# Shaping a minibinder for a Fusobacterium lysozyme inhibitor domain

How does a small protein grip a surface that mixes exposed rings with charged and polar groups? The target, a C-type lysozyme inhibitor domain-containing protein from Fusobacterium, presents strands bearing tyrosine, histidine and lysine, bordered by loops with alanines and acidic residues. A binder must fit these shapes while compensating polar groups for the water they lose.

Target sequence: MKKFLLLAVLALGLVACGQKEEAKVEEATQVEQAVETPAAEEEVITFTREDGEANIVVKSSDKFETATIVIEDQEYAAKRVEAADGVKVATEDEKISVHFKNDYGVLEMDGTEVNLTVVKE

Starting minibinder, 66 residues: SNFDLSNYTPAQLEEIFEFDKKQFKHSIKTGRYDIDLEEMIALAEYFGDEERLARYKALAAKRAAQ

Backbone model:
């Protein structure tokens, strides 16, 4: 004979605790967006990856003195670093960098190098 | 292109050569030949890399015969 603990009687007493949790949607206005004034033309370079992963993008509005590296929809802020040839941009922690010249480049990420080819439009 | 070794320090020349070697390996794998063979020949001579020098010169001669 299975014996239920009579917690079912407690269920009958729920009438006083008819709260519903109100899902509060607090529309915190995220309007602290800084207003940027476009000052220069943006350069955008798209690369295919030799390892077959999604293309990456490197873009800049200041001749790659600063840049944004886009990998799998994640944006990484980068700055130009010294290179004897071509252009190299790297994140501040140097964990991600792209070094490119002509239609060739190298992505360095997580200690791995990946060859890149510029996508021509 | 007018690649001139005197414009660079030895450390810069090494950096250029290492990057050009990566590009060359990639060009062979992909069949893309946008590579600076004159620059690579000059660098291989500078560093005394006789095997690469011979390989780059042979490729340059092939291109000139086409």
């Amino acid at each position: 004979m299975k014996k239920f603990l009579l917690l079912a009687v407690l269920a009958l007493g729920l009438v006083a605790c008819g709260q519903k949790e109100e899902a509060k949607v607090e529309e915190a206005t995220q309007v602290e967006q800084a207003v940027e004034t476009p000052a220069a033309e943006e350069e955008v370079i798209t690369f295919t990856r030799e390892d077959g992963e999604a293309n990456i993008v490197v873009k800049s509005s200041d001749k790659f003195e600063t840049a944004t590296i886009v990998i799998e929809d994640q944006e990484y802020a980068a700055k130009r670093v010294e290179a004897a040839d071509g252009v190299k941009v790297a994140t501040e922690d140097e964990k991600i960098s792209v070094h490119f010249k002509n239609d060739y480049g190298v992505l360095e990420m997580d200690g791995t190098e990946v060859n890149l080819t510029v996508v021509k439009e | 292109s007018n690649f001139d070794l005197s414009n660079y320090t030895p450390a810069q020349l090494e950096e250029i050569f290492e990057f050009d070697k990566k590009q060359f390996k990639h060009s062979i794998k992909t069949g893309r030949y946008d590579i600076d063979l004159e620059e690579m020949i000059a660098l291989a001579e500078y560093f005394g890399d006789e095997e690469r020098l011979a390989r780059y010169k042979a490729l340059a001669a092939k291109r000139a015969a086409q």

All structures here, and all verdicts on whether a mutation helps or harms binding, are computed rather than measured. Each round starts from the best design so far, and its mutations are kept only if they improve on it.

1. What does tryptophan in place of Lys22 do, given that this lysine on the binder's first helix lies against target Tyr104 and forms a salt bridge with target Glu113? It is predicted to diminish binding greatly, and no reliable bound arrangement emerges. The bulky, neutral ring probably cannot replace the charge pairing.

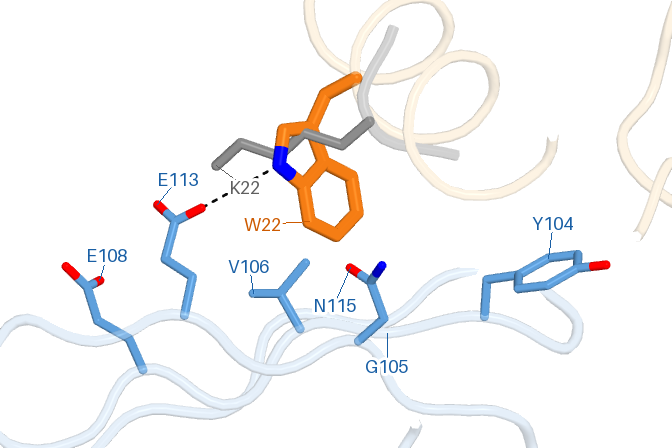
Tryptophan in place of binder Lys22 near target Tyr104 and Glu113, with the old side chain gray, the new one orange and target residues blue. In every panel, a dashed line is a polar contact in that particular model; the discussion ignores those that don't recur across predictions.

2. Binder Ile16 rests on target Ala84 and Asp85, and binder Phe19 on target His99 and Tyr104. What follows from arginine in place of Ile16 and threonine in place of Phe19? The pair comes out far behind in the prediction, with the binder's placement uncertain. Lost hydrophobic packing is a plausible cause, though neither mutation can be singled out.

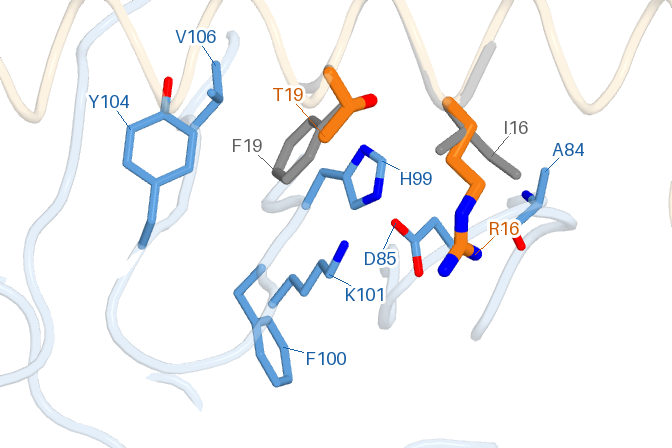
Arginine in place of binder Ile16 and threonine in place of Phe19, overlaid on the earlier pose near target Ala84, Asp85, His99 and Tyr104.

3. How about isoleucine in place of Lys22 and tyrosine in place of Lys29, whose salt bridges reach target Glu113 and Glu50, respectively? The calculation strongly disfavors this variant and finds no dependable fit. Removing both positive charges may leave this stretch of helix poorly matched to its acidic neighbors.

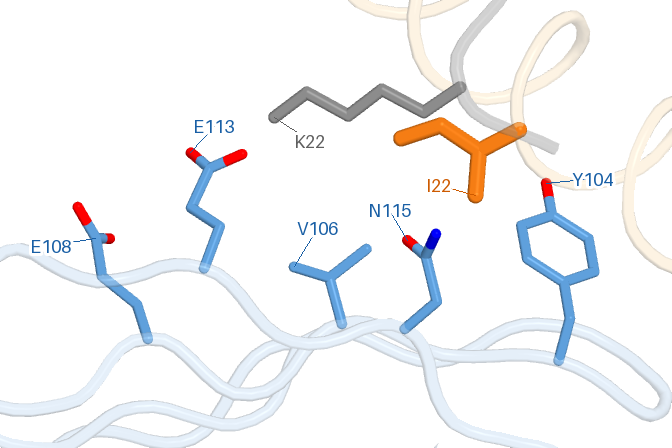
Isoleucine in place of binder Lys22, near target Tyr104 and Glu113.

4. Binder Tyr8, in a loop, only grazes target Ala84, while binder Phe19 meets target His99 and Tyr104. What happens with phenylalanine in place of Tyr8 and methionine in place of Phe19? The design is predicted to bind more weakly. Its position on the target is too uncertain for contacts to explain the loss or apportion it.

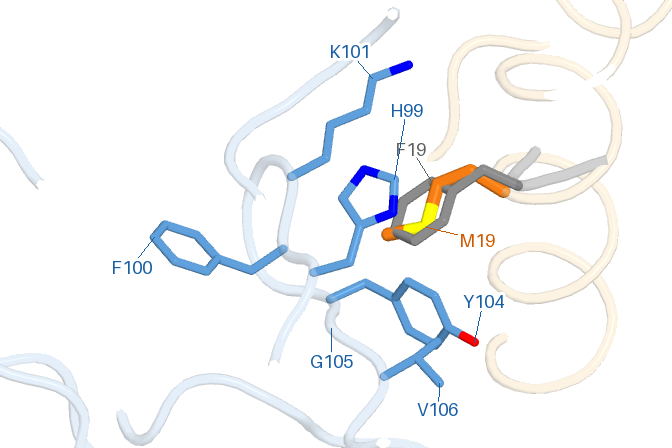
Methionine in place of binder Phe19, near target His99 and Tyr104.

5. What comes of asparagine in place of Asp34, a binder loop residue that touches target Asn102 and sits near the negative target Asp103? It is predicted to boost binding and is carried forward. Asn34 touches both residues and hydrogen-bonds to Asp103, while binder Asp36 gains a hydrogen bond to target Asn102. The amide likely relieves repulsion while keeping nearly the same shape.

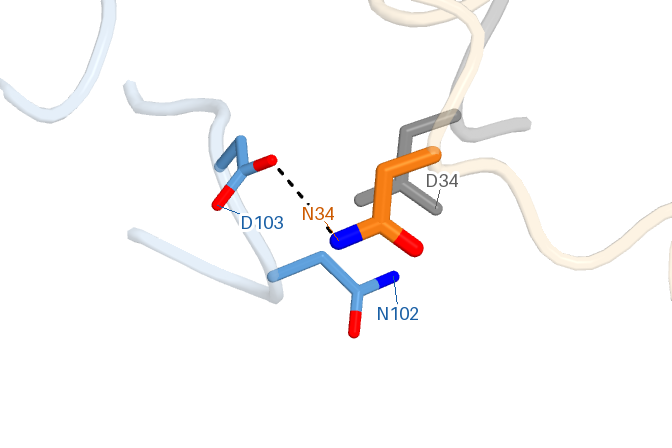
Asparagine in place of binder Asp34, near target Asn102 and Asp103.

6. On the first helix, binder Glu15 leans on target Ala84 and hydrogen-bonds to its backbone. How does leucine in place of Glu15 fare? It is predicted to bind far more weakly, with no trustworthy placement. Leucine's side chain cannot form hydrogen bonds, so an anchor to this target loop is probably lost.

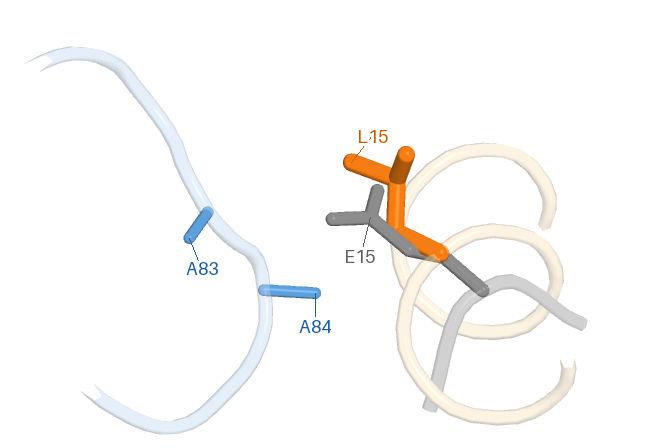
Leucine in place of binder Glu15, near target Ala83 and Ala84.

7. On the second helix, binder Glu39 forms a salt bridge with target Lys101 but lies near the like-charged target Asp85. Which way does glutamine in place of Glu39 tip the balance? It comes out ahead in the prediction and is kept. Gln39 hydrogen-bonds to Asp85, although binder Asp20 and Asp36 also lose their bridges to Lys101, and binder Phe19 loses contact with target Val106. Turning repulsion into a hydrogen bond apparently outweighs these costs.

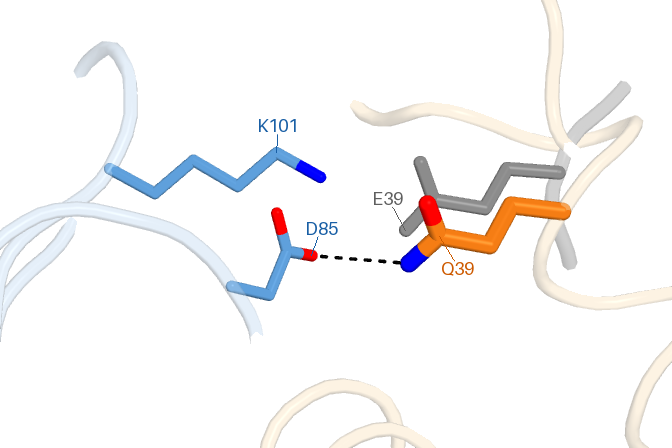
Glutamine in place of binder Glu39, near target Asp85 and Lys101.

8. What is the effect of histidine in place of Lys29, which reaches from the first helix to pair with target Glu50? The mutation is strongly disfavored by the calculation. Histidine hardly reaches Glu50, and is probably too short and too seldom charged to sustain the salt bridge.

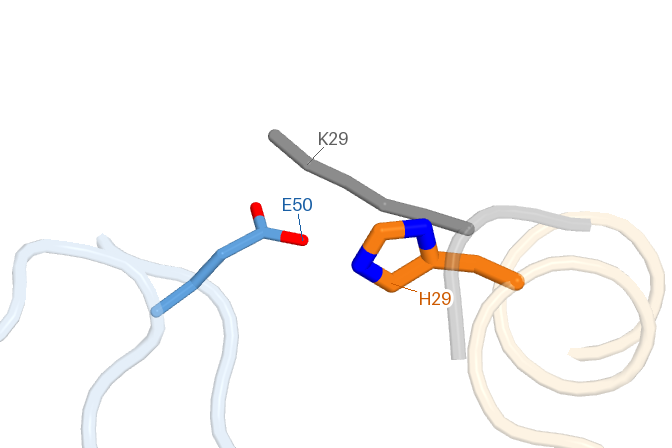
Histidine in place of binder Lys29, near target Glu50.

9. Binder His26 contacts target Tyr104 and Asn115 and hydrogen-bonds to target Thr117, while binder Asn34 engages target Asn102 and Asp103. What about asparagine in place of His26 with glycine in place of Asn34? Together they are predicted to diminish binding sharply. Asn26 retains only Tyr104, Gly34 makes no lasting contact, and binder Lys29 no longer nestles against target Glu50. Either mutation could contribute to the setback.

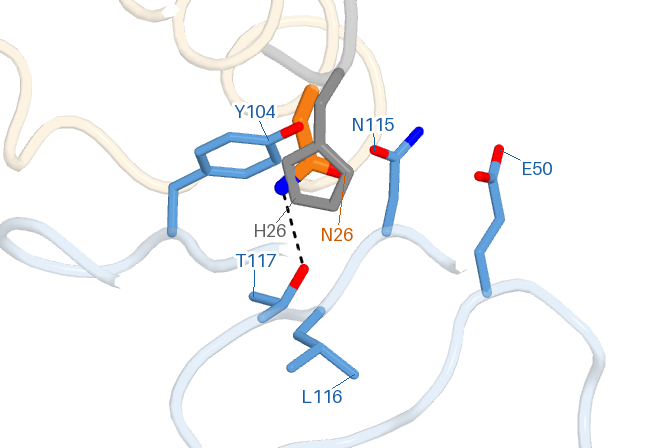
Asparagine in place of binder His26, near target Tyr104, Asn115 and Thr117.

10. How does the site respond to tyrosine in place of Glu15, the residue bonded to the backbone of target Ala84? The variant falls far behind in the prediction. Tyrosine touches target Ala83, Ala84 and His99 and hydrogen-bonds to His99, and binder Asp20 regains its bridge to target Lys101. As with leucine, losing the backbone bond may be decisive, despite these added contacts.

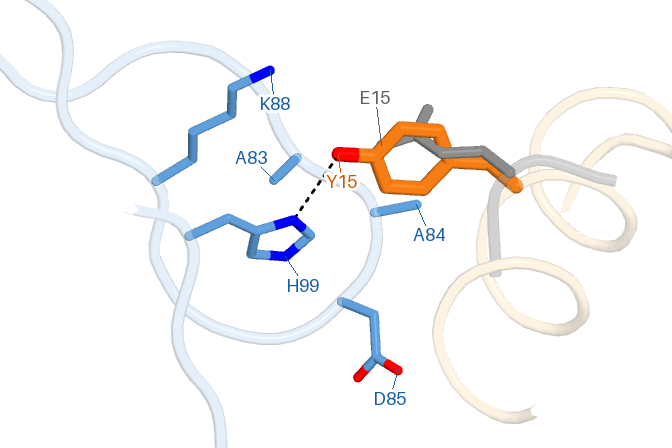
Tyrosine in place of binder Glu15, near target Ala83, Ala84 and His99.

11. Binder Phe19 and Gln23, a helical turn apart, both lie against target Tyr104. What results from lysine in place of Phe19 and tryptophan in place of Gln23? Binding is predicted to be much weaker, and the complex cannot be modelled reliably. Burying a charge or crowding the tyrosine could be responsible.

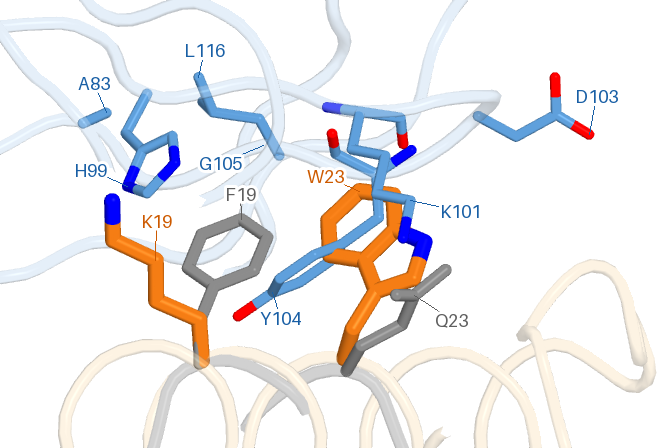
Lysine in place of binder Phe19 and tryptophan in place of Gln23, overlaid on the earlier pose near target His99, Lys101 and Tyr104.

12. What does methionine in place of Phe19 do on its own, where the ring meets target His99 and Tyr104? The calculation heavily disfavors it. Methionine touches both residues and target Phe100 too, so the contacts alone do not explain the result. A rigid, flat ring may suit this aromatic patch better than a flexible chain.

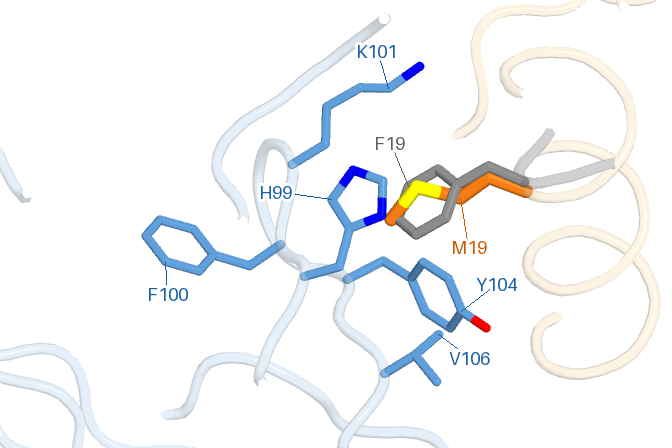
Methionine in place of binder Phe19, near target His99, Phe100 and Tyr104.

13. Binder Asp20, on the first helix, sits close to another negative residue, target Asp85. What follows from asparagine in place of Asp20? It is predicted to diminish binding substantially. Asn20 hydrogen-bonds to Asp85 and binder Phe19 gains contact with target Lys101, but binder Gln39 loses its bond to Asp85 and binder Arg32 its bond to the backbone of target Val118. The new amide may compete with Gln39 for the same partner.

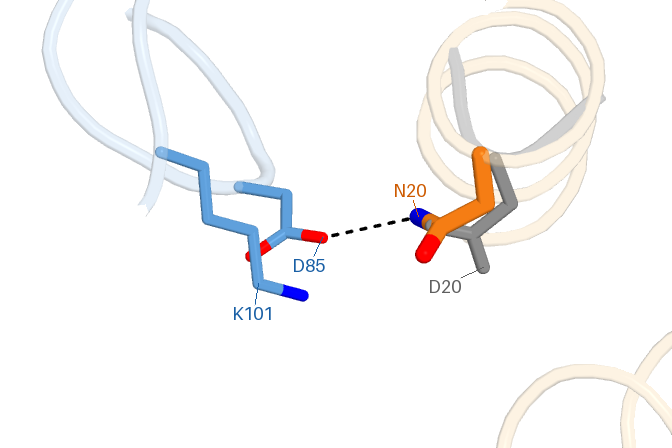
Asparagine in place of binder Asp20, near target Asp85 and Lys101.

14. And what of tyrosine in place of Gln39, which hydrogen-bonds to target Asp85? This design is predicted to bind much more weakly. Tyrosine finds no stable partner, although target Lys101 gains contact with binder Phe19 and salt bridges with binder Asp20 and Asp36. Being neutral seems insufficient here without the bond to Asp85.

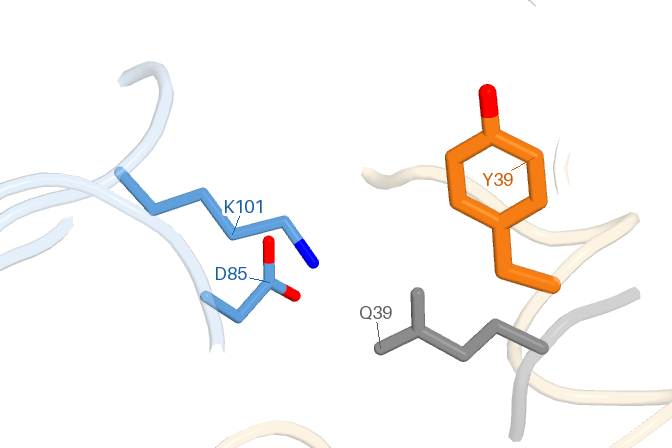
Tyrosine in place of binder Gln39, near target Asp85 and Lys101.

15. On the first helix, binder His26 touches target Tyr104 and Asn115 and bonds to target Thr117. How does isoleucine in place of His26 compare? It comes out far behind in the prediction. Isoleucine keeps the first two contacts, and binder Phe19 adds one with target Phe100, but the Thr117 hydrogen bond disappears. Asparagine lacks it too in round 9, suggesting that this bond matters.

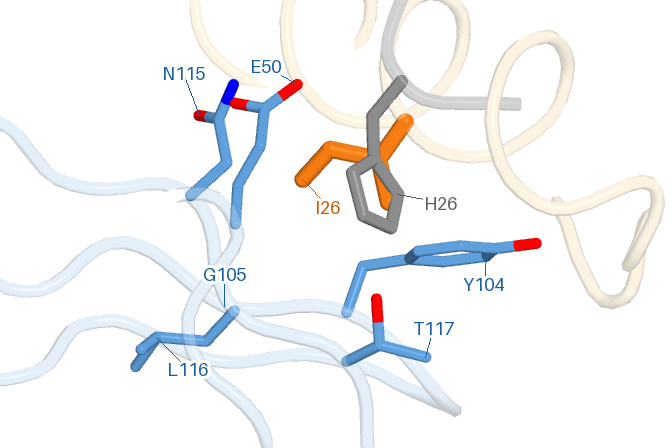
Isoleucine in place of binder His26, near target Tyr104, Asn115 and Thr117.

16. Neither Ser27 on the binder's first helix nor Tyr33 in the following loop consistently touches the target. What happens with alanine in place of Ser27 and phenylalanine in place of Tyr33? The variant is predicted to bind more tightly, and both mutations stay. Target Asn102 gains hydrogen bonds with binder Gln23 and the backbone of binder Asn34. Shedding two hydroxyl groups may help the helix and loop settle, though neither mutation is tested alone.

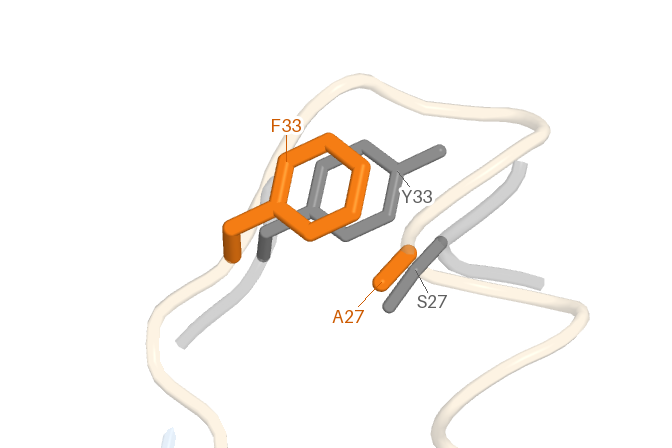
Alanine in place of binder Ser27 and phenylalanine in place of Tyr33, with no target residue close enough to draw.

17. Binder Asn34 now rests against target Asn102 and bonds to it through its own backbone. What does aspartate in place of Asn34 do in this setting? The reversal is disfavored by the calculation. Binder Arg32 gains a salt bridge with target Asp103, but Asp34 brings negative charge back beside that acid, and binder Gln23 loses its bond to Asn102. Repulsion is again the likely explanation.

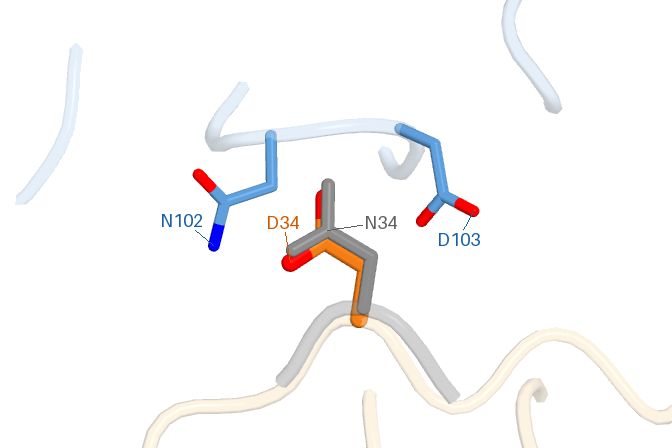
Aspartate in place of binder Asn34, near target Asn102 and Asp103.

The best design overall comes from round 16 and carries the new residues Ala27, Phe33, Asn34 and Gln39. It is predicted to bind far more tightly than the start, with a confidently modelled interface.

Final sequence: SNFDLSNYTPAQLEEIFEFDKKQFKHAIKTGRFNIDLEQMIALAEYFGDEERLARYKALAAKRAAQ

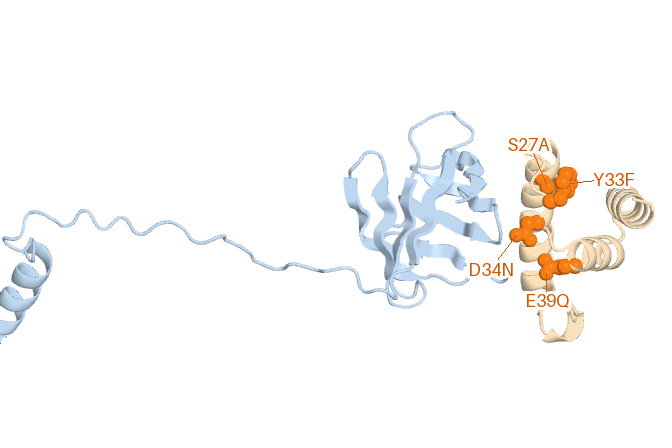
The final complex, with the target pale blue, the binder pale orange and side chains that differ from the start as orange spheres.

The predictions favor a binder whose first helix carries most of the interface. They prefer an aromatic Phe19 against target His99 and Tyr104, Glu15 bonded to the backbone of target Ala84, and His26 bonded to target Thr117. Long, positive side chains at binder positions 22 and 29 suit target Glu113 and Glu50. Binder Gln12, Ile16, Gln23 and Arg32 add contacts, though none is tested alone.

Beyond that helix, the calculations favor neutral amides at binder positions 34 and 39, near the target's acidic loops, with Ala27 and Phe33 together in support. They argue against neutralizing every acid, since binder Asp20 is better left alone, and against trading the aromatic ring, the lysines' salt bridges or the anchoring hydrogen bonds for extra packing.